# Side-chain edits in a minibinder against an Erysipelotrichaceae sporulation protein

The target was a sporulation protein from Erysipelotrichaceae, or possibly one domain of it.

Target sequence: MIKVFLCVSDFDVIKNMMDYENDNSKIKIVGISTTVMEHLKGLEELDVDVFVLQYTLDKKKSNDLLEYVLLNKREWRVLPLFQELDSEVIHLLLQYGLQNFLVKPFSFPQLLAAIENEQLQQQTLAAATTVESMASEIMLSLGLPAHLDGFGYIQTSAVYVAKNMDVMHLHMKNVYQQTAKAHHSTAARVEKCIRTAIAFAYRNQPEKICINNCKPTNTQIISYISEKLKLFGNS

Starting binder sequence: MSEEEAAAELEEMATTVANYARIVRDLIREMKKLGDSEEDSEVYEFLLALLRKQVRLLFNATLEFSMFVDEVEAMEEERRRRGGG

Predicted starting complex, target first:
């Protein structure tokens, strides 16, 4: 039995899902919202397997809710339903590593297949907390893209600095060399890919990542994440 | 299953196949917009992974459609045999 929350405005979707729930035991609808809520206040205790989110023309509300669920409800699989497939959607999918989505128009069999796709459970963030997992949480909140090589390089670099360096004595050449060794890459590629990931995040959502109203440097981002990790790592 | 119900199911399956084919086409169009930069190379690899998954969905939907067409043919043969026409 898959527990589904519907955040959708399309009444045909709601009707078809309710009819399907009545006709079999594969799916249970645990909640419905016909508007995009700003957060999940009051819904935190729901046992949800799949959160179906229909995007509206106000993409900001939909993006904010998607991000909230991905960061705060890691056990929930998210199925976004987009109005169209464009470069903005591609960047969003890449940022969060989302491979399961639908684009209008779609049929009810497509919706069921996407909801019942058990491979999504294997692709969600790991439930176990590690220093690497904590770094990934911070990086996603900054808008850093999860599927670029630079994401892994930032994660490795920030963890290395948190464990091995004082920010006042930060030697970025050594950081890049150690990160490159861990990833079977080169220091030059590491530096470049980190810079690229930061530029990507700044172009798309500058308010989440900027420092002093400017695009941050590699050093600034790695220092920021490493200091956050040191605070959590002292537990 | 009635003849009307079978026709409705055929149309739904054909629509499903068409919708998957459209997404495959649109992914390829987005890939064609990418340049030769290293950023675009990483985005291209991600889009290839999405494309592979969507093509598999298209294939499975087409197979299911083909199998149901066979079922409709079987139902039509049974109707002729039973009704004498």
């Amino acid at each position: 039995m898959i527990k589904v929350f519907l955040c959708v405005s399309d009444f045909d979707v709601i009707k078809n899902m309710m009819d399907y729930e009545n006709d079999n035991s594969k799916i249970k609808i645990v909640g419905i919202s016909t508007t995009v809520m700003e957060h999940l206040k009051g819904l935190e205790e729901l046992d949800v397997d799949v959160f179906v989110l229909q995007y509206t023309l106000d993409k900001k509300k939909s993006n904010d809710l998607l991000e909230y669920v991905l960061l705060n409800k890691r056990e929930w699989r998210v199925l976004p339903l987009f109005q169209e497939l464009d470069s903005e959607v591609i960047h969003l999918l890449l940022q969060y590593g989302l491979q399961n989505f639908l684009v209008k128009p779609f049929s009810f069999p497509q919706l069921l297949a996407a909801i019942e796709n058990e491979q999504l459970q294997q692709q969600t963030l790991a439930a176990a907390t590690t220093v690497e997992s904590m770094a990934s949480e911070i990086m996603l909140s900054l808008g850093l893209p999860a599927h670029l090589d630079g994401f892994g390089y930032i994660q490795t670099s920030a963890v290395y600095v948190a464990k091995n360096m004082d920010v006042m004595h930060l030697h970025m050449k050594n950081v890049y060399q150690q990160t490159a060794k861990a990833h079977h890459s080169t220091a030059a590629r590491v530096e470049k890919c980190i810079r690229t990931a930061i530029a990507f995040a700044y172009r798309n959502q500058p308010e989440k990542i900027c420092i002093n109203n400017c695009k941050p440097t590699n050093t600034q981002i790695i220092s920021y994440i490493s200091e956050k990790l040191k605070l959590f790592g002292n537990s | 299953m009635s003849e009307e119900e079978a026709a409705a199911e055929l149309e739904e399956m054909a629509t499903t196949v068409a919708n998957y084919a459209r997404i495959v086409r649109d992914l390829i169009r987005e890939m064609k917009k990418l340049g030769d930069s290293e950023e675009d190379s990483e985005v291209y690899e991600f889009l290839l992974a999405l494309l592979r998954k969507q093509v598999r969905l298209l294939f499975n939907a087409t197979l299911e459609f083909s199998m149901f067409v066979d079922e409709v043919e079987a139902m039509e043969e049974e109707r002729r045999r039973r009704g004498g026409g």

All structures and binding effects described here were computed, and none was measured.

## Design 1: N60K

The binder's Asn60, on helix 2, had no steady contact with the target. The N60K variant was predicted to be roughly affinity-neutral. Although the pose shifted, Lys60 also found no lasting partner, which probably explains the similar result. The starting design remained the current lead.

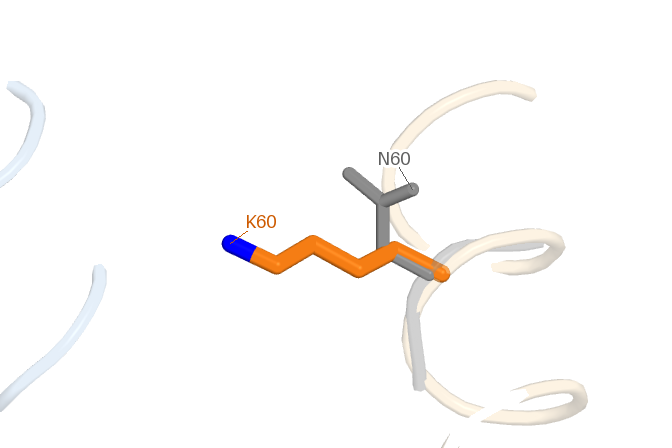
Close-up of N60K, with the old side chain gray and the new one orange; target residues, blue in other close-ups, are too distant to be drawn. Each close-up shows one of several predicted models, with close polar atoms joined by dashes; a bond that most other predictions lack is treated as absent in the text.

## Design 2: D26Y and L27Y

On binder helix 1, Asp26 grazed the target's Leu85, while Leu27 packed against it. With both changed to tyrosine, recognition of the target was expected to deteriorate. No reliable pose emerged. Two bulky rings may have crowded this loop residue, but neither edit was tested alone.

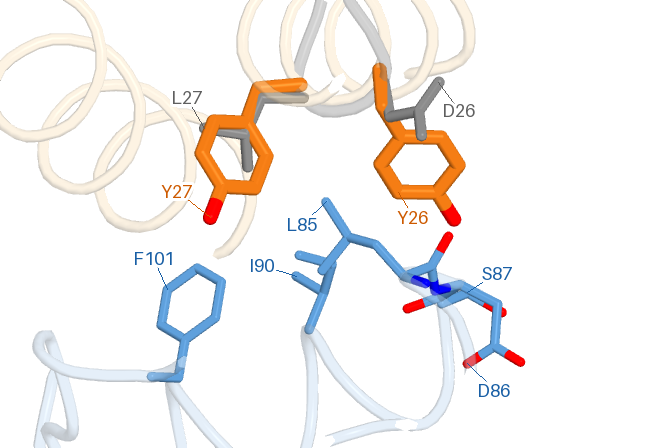
D26Y and L27Y laid onto the earlier pose, near target Leu85, Asp86, Ser87, Ile90 and Phe101.

## Design 3: R22L and Q54I

Arg22, on binder helix 1, lay against the target's Pro105 and hydrogen-bonded to its backbone; Gln54, on helix 2, only brushed the target's Phe101. Together, R22L and Q54I seemed to hurt predicted binding, and the binder's placement became uncertain. A leucine side chain cannot donate a hydrogen bond, which offers one explanation, though Q54I may also have contributed.

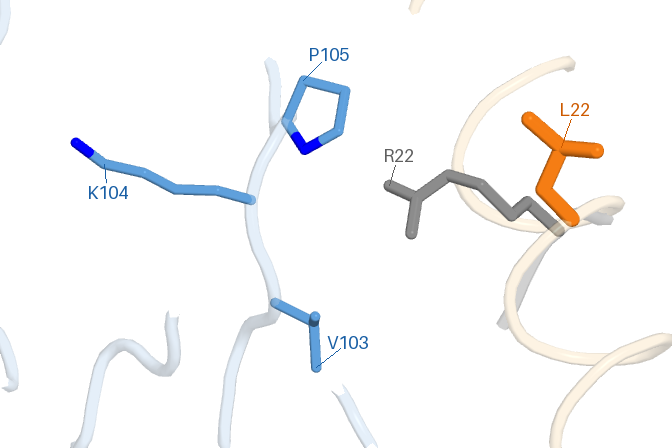
R22L laid onto the earlier pose, beside target Val103, Lys104 and Pro105.

## Design 4: L47Y and L50K

Two leucines on binder helix 2 were replaced: Leu47, which rested on the target's Ile90, and Leu50, which met its Gln99 and Phe101. The L47Y and L50K pair was modelled as affinity-reducing, and gave no dependable pose. This largely nonpolar patch may have been unable to accommodate the larger ring, the charge of lysine, or both.

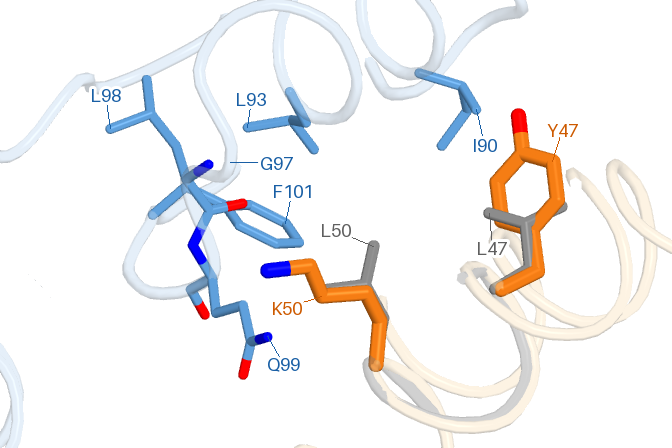
L47Y and L50K laid onto the earlier pose, with target Ile90, Leu93, Leu98, Gln99 and Phe101.

## Design 5: E12Y and E42Y

The binder's Glu12, on helix 1, touched the target's Pro109, and Glu42, on helix 2, touched the target's Leu148. With tyrosine at both positions, recognition was predicted to worsen. The complex was too uncertain for its contacts to explain why, and the two effects could not be separated.

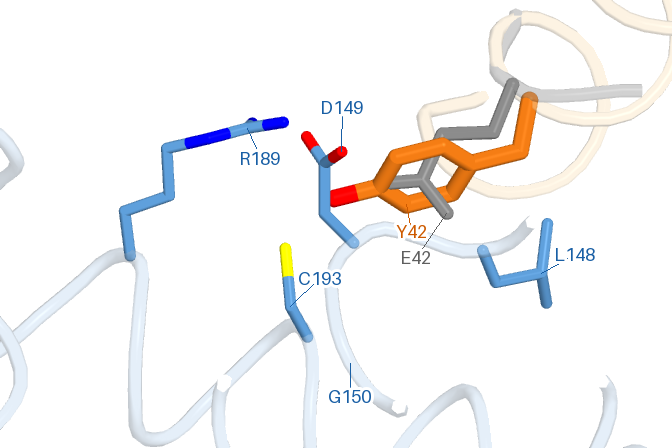
E42Y laid onto the earlier pose, near target Leu148, Asp149, Arg189 and Cys193.

## Design 6: R22Y

Here the binder's Arg22, the hydrogen-bond partner of the target's Pro105 backbone, was changed alone. The R22Y edit seemed to hurt modelled binding, and Tyr22 could not be placed with confidence. Arginine's long, flexible side chain is well suited to reaching exposed backbone carbonyls in a loop. Tyrosine, like leucine before it, probably could not reproduce that interaction.

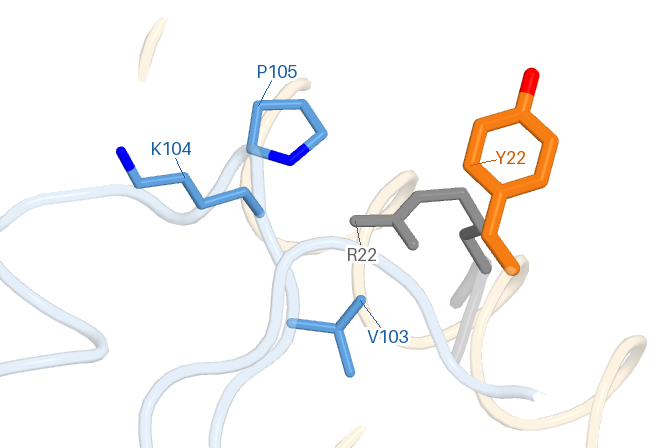
R22Y beside target Val103, Lys104 and Pro105.

## Design 7: Y20H

Tyr20, on binder helix 1, packed against the target's Gln110. The Y20H variant was computed to be affinity-reducing, and yielded no trustworthy set of contacts. Histidine is also aromatic, but its smaller, more polar ring may have offered the glutamine too little packing surface.

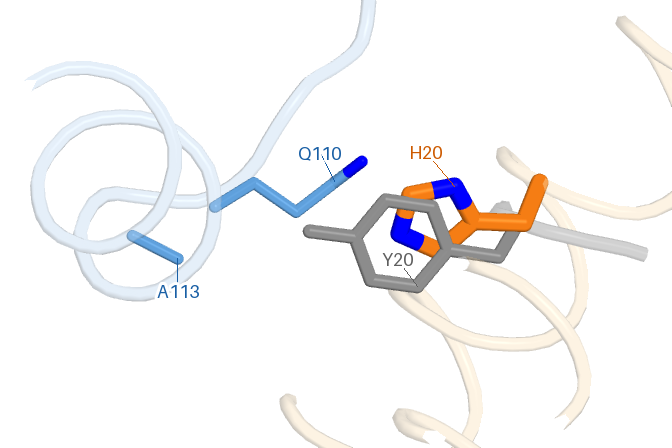
Y20H beside target Gln110 and Ala113.

## Design 8: Y20Q

The same binder tyrosine, lying against the target's Gln110, was next replaced by glutamine. With Y20Q made, recognition was expected to deteriorate. The pose was again unresolved. Although two glutamines can hydrogen-bond, this result and the histidine result suggest that a broad ring mattered more here than a polar group.

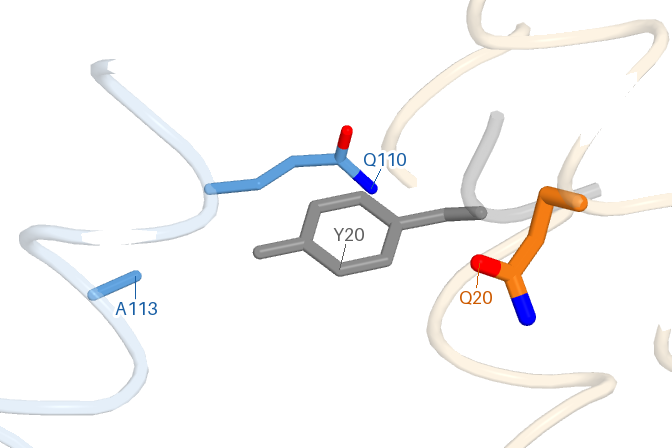
Y20Q beside target Gln110 and Ala113.

## Design 9: T16H and E42H

Thr16, on binder helix 1, hydrogen-bonded to the target's Ser107 and leaned on its Gln110, while the binder's Glu42 met the target's Leu148. Changing both to histidine seemed to hurt predicted binding, leaving no convincing pose. An imidazole ring may have fitted poorly where threonine's compact hydroxyl had served, but E42H could equally have been responsible.

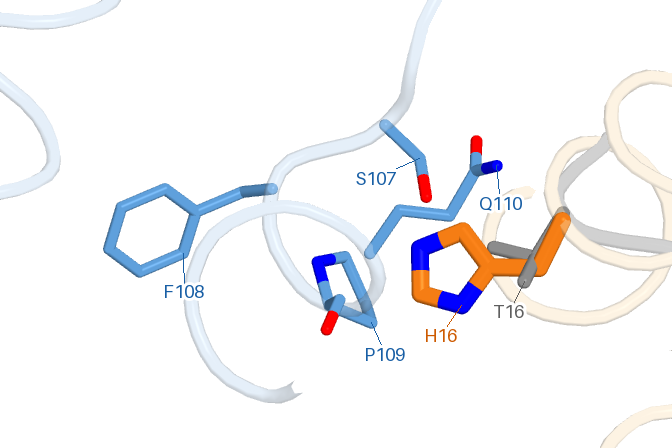
T16H laid onto the earlier pose, with target Ser107, Phe108, Pro109 and Gln110.

## Design 10: K53R and N60K

On binder helix 2, Lys53 made only glancing contact with the target's Gln99, and Asn60 had no steady partner. The K53R and N60K pair was predicted to be affinity-enhancing, and both edits were carried into the current lead.

Arg53 packed against the target's Gln99 and hydrogen-bonded both to that residue's backbone and to the neighbouring Asn100. Lys60 remained unengaged. Since N60K alone had made little difference, the gain probably came from arginine, whose flat guanidinium group can donate hydrogen bonds to several loop acceptors at once.

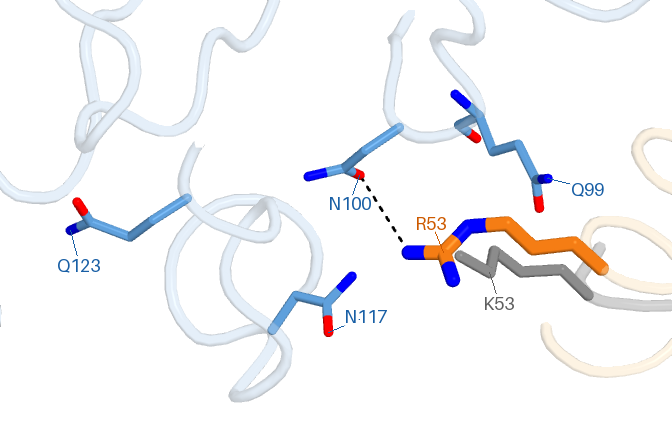
K53R with target Gln99, Asn100, Asn117 and Gln123.

## Design 11: L50V

In the current lead, the binder's Leu50 still sat against the target's Gln99 and Phe101. With L50V made, recognition was predicted to decline. Val50 kept the Phe101 contact but lost Gln99. Valine is nonpolar too, but shorter, so the position appeared to need leucine's reach. Its weaker preference for helices may have added to the cost.

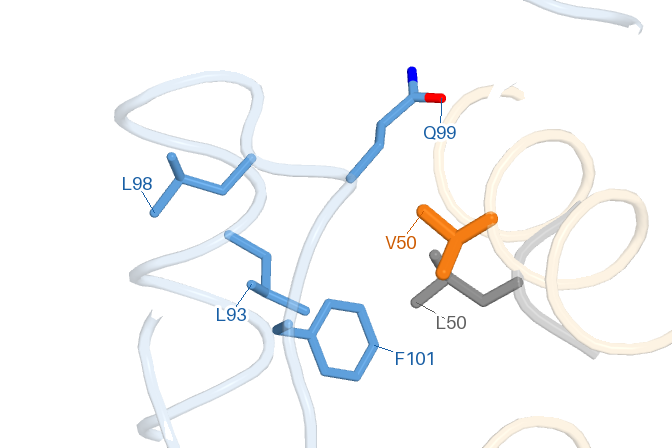
L50V among target Leu93, Leu98, Gln99 and Phe101.

## Design 12: Y20S and I23V

On binder helix 1, Tyr20 lay on the target's Gln110 and Ile23 on the target's Val103. The combination of Y20S and I23V seemed to hurt predicted binding severely, and no reliable pose remained. Both edits removed packing surface from adjacent helical turns. The loss was consistent with the other Tyr20 replacements, although the share due to I23V was unknown.

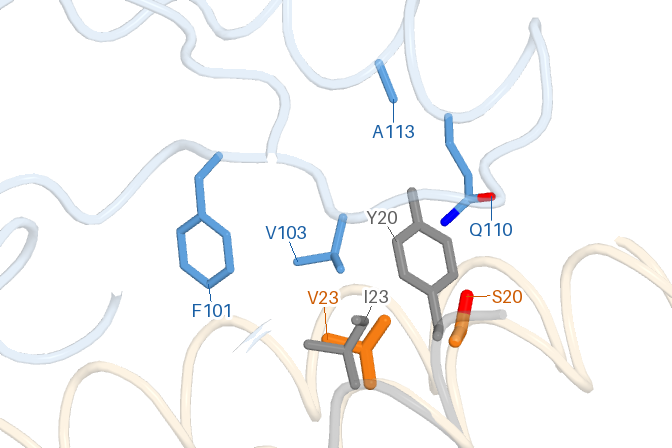
Y20S and I23V laid onto the earlier pose, with target Phe101, Val103, Gln110 and Ala113.

## Design 13: E71R

Glu71, far along binder helix 2, had no lasting contact with the target. The E71R variant was modelled as strongly affinity-enhancing and became the current lead, retaining K53R and N60K.

Arg71 hydrogen-bonded to the backbone of the target's Glu207. Elsewhere, the binder's Arg53, Leu63 and Met67 gained packing against the target's Asn100, Phe232 and Ile138, respectively, while the binder's Glu30 lost touch with the target's Ile90. Reversing the charge near Glu207 may have relieved repulsion and let this stretch of helix settle more closely on the target.

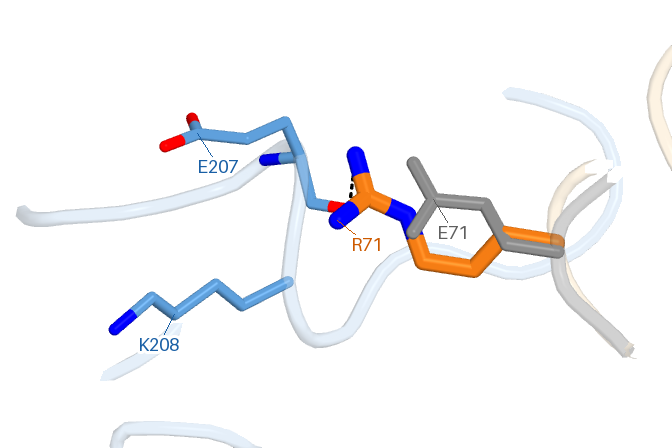
E71R near target Glu207 and Lys208, with the old binder laid onto the new pose.

## Design 14: D70L

In the current lead, Asp70 on binder helix 2 packed against and hydrogen-bonded to the target's Tyr224, and formed a salt bridge with its Lys228. With D70L made, recognition was expected to deteriorate sharply, and the edit was not kept.

Leu70 held no steady contact. The binder's Phe59 and Leu63 both lost the target's Phe232, and Leu63 also lost the target's Ile138, although binder Glu30 regained target Ile90. The carboxylate had probably anchored the neighbouring nonpolar contacts through polar bonds that leucine could not form.

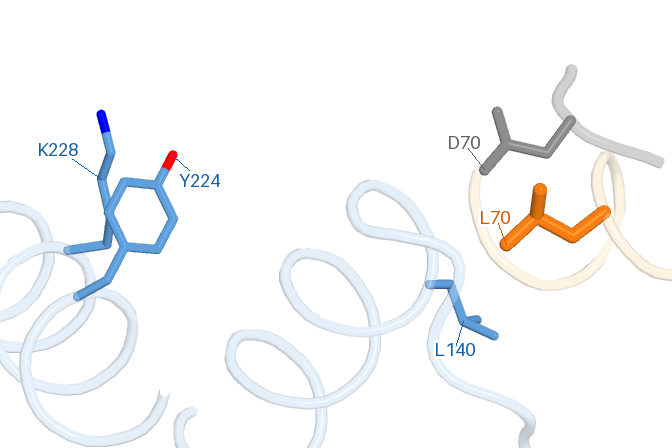
D70L with target Leu140, Tyr224 and Lys228.

## Design 15: A49I

Ala49, on binder helix 2, scarcely reached the target's Gln99. The A49I edit seemed to help predicted binding and was carried forward. Ile49 packed against Gln99, probably because its larger side chain spanned a gap left by alanine. The gain came even though binder Leu57 lost its contact with target Leu120, and binder Arg71 its hydrogen bond to target Glu207.

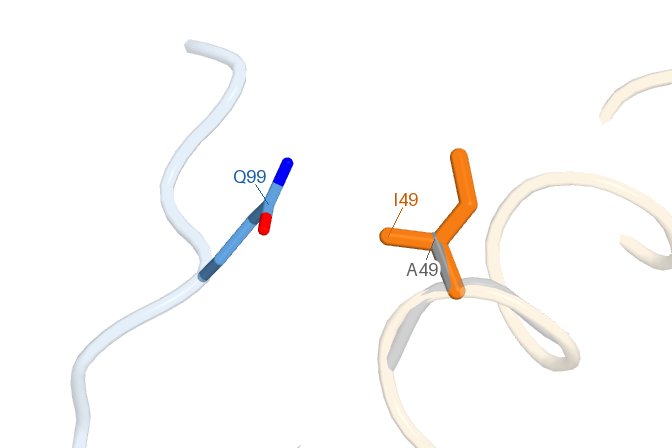
A49I beside target Gln99.

## What the target wants from a binder

Design 15 was the best overall. It carried A49I, K53R, N60K and E71R, had a confidently modelled interface, and was predicted to bind far better than the start.

Final binder sequence: MSEEEAAAELEEMATTVANYARIVRDLIREMKKLGDSEEDSEVYEFLLILLRRQVRLLFKATLEFSMFVDRVEAMEEERRRRGGG

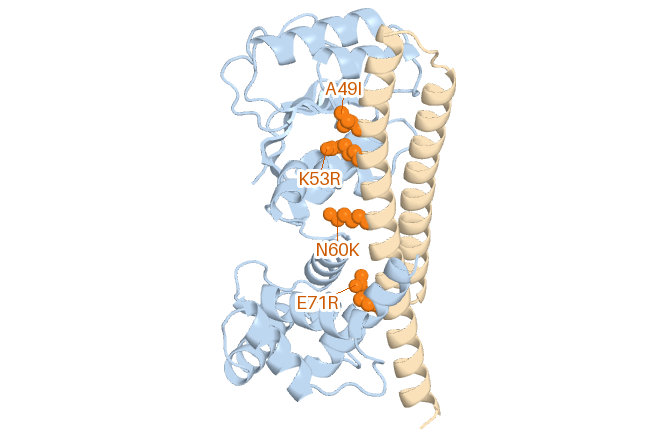
The final complex, with the target pale blue, the binder pale orange and side chains that differ from the start as orange spheres.

On binder helix 1, the predictions favored a broad ring at position 20 against target Gln110, and arginine at 22 for the backbone of target Val103 and Pro105. The binder's Thr16 and Asn19 added hydrogen bonds, and Ile23 and Leu27 added packing, though none was tested alone.

On helix 2, they favored sizeable aliphatic side chains at 49 and 50 and arginine at 53, all gathered around the target's Gln99 loop. Nearby, the binder's Phe46 and Leu47 covered target Ile90, Leu93 and Leu94. Farther along, the preference was for aspartate at 70, facing target Tyr224 and Lys228, and for arginine over glutamate at 71, although that arginine's hydrogen bond appeared dispensable. These two seemed to support the packing of the binder's Phe59, Leu63 and Met67 around target Ile138 and Phe232.

The predictions disfavored shrinking the binder's Tyr20 or Leu50, replacing Arg22, and trading the charge of Asp70 for a nonpolar group. Every design that introduced tyrosine or histidine at an existing contact also fared worse, though most carried paired edits. Predicted gains came where the original side chain had made little or no contact.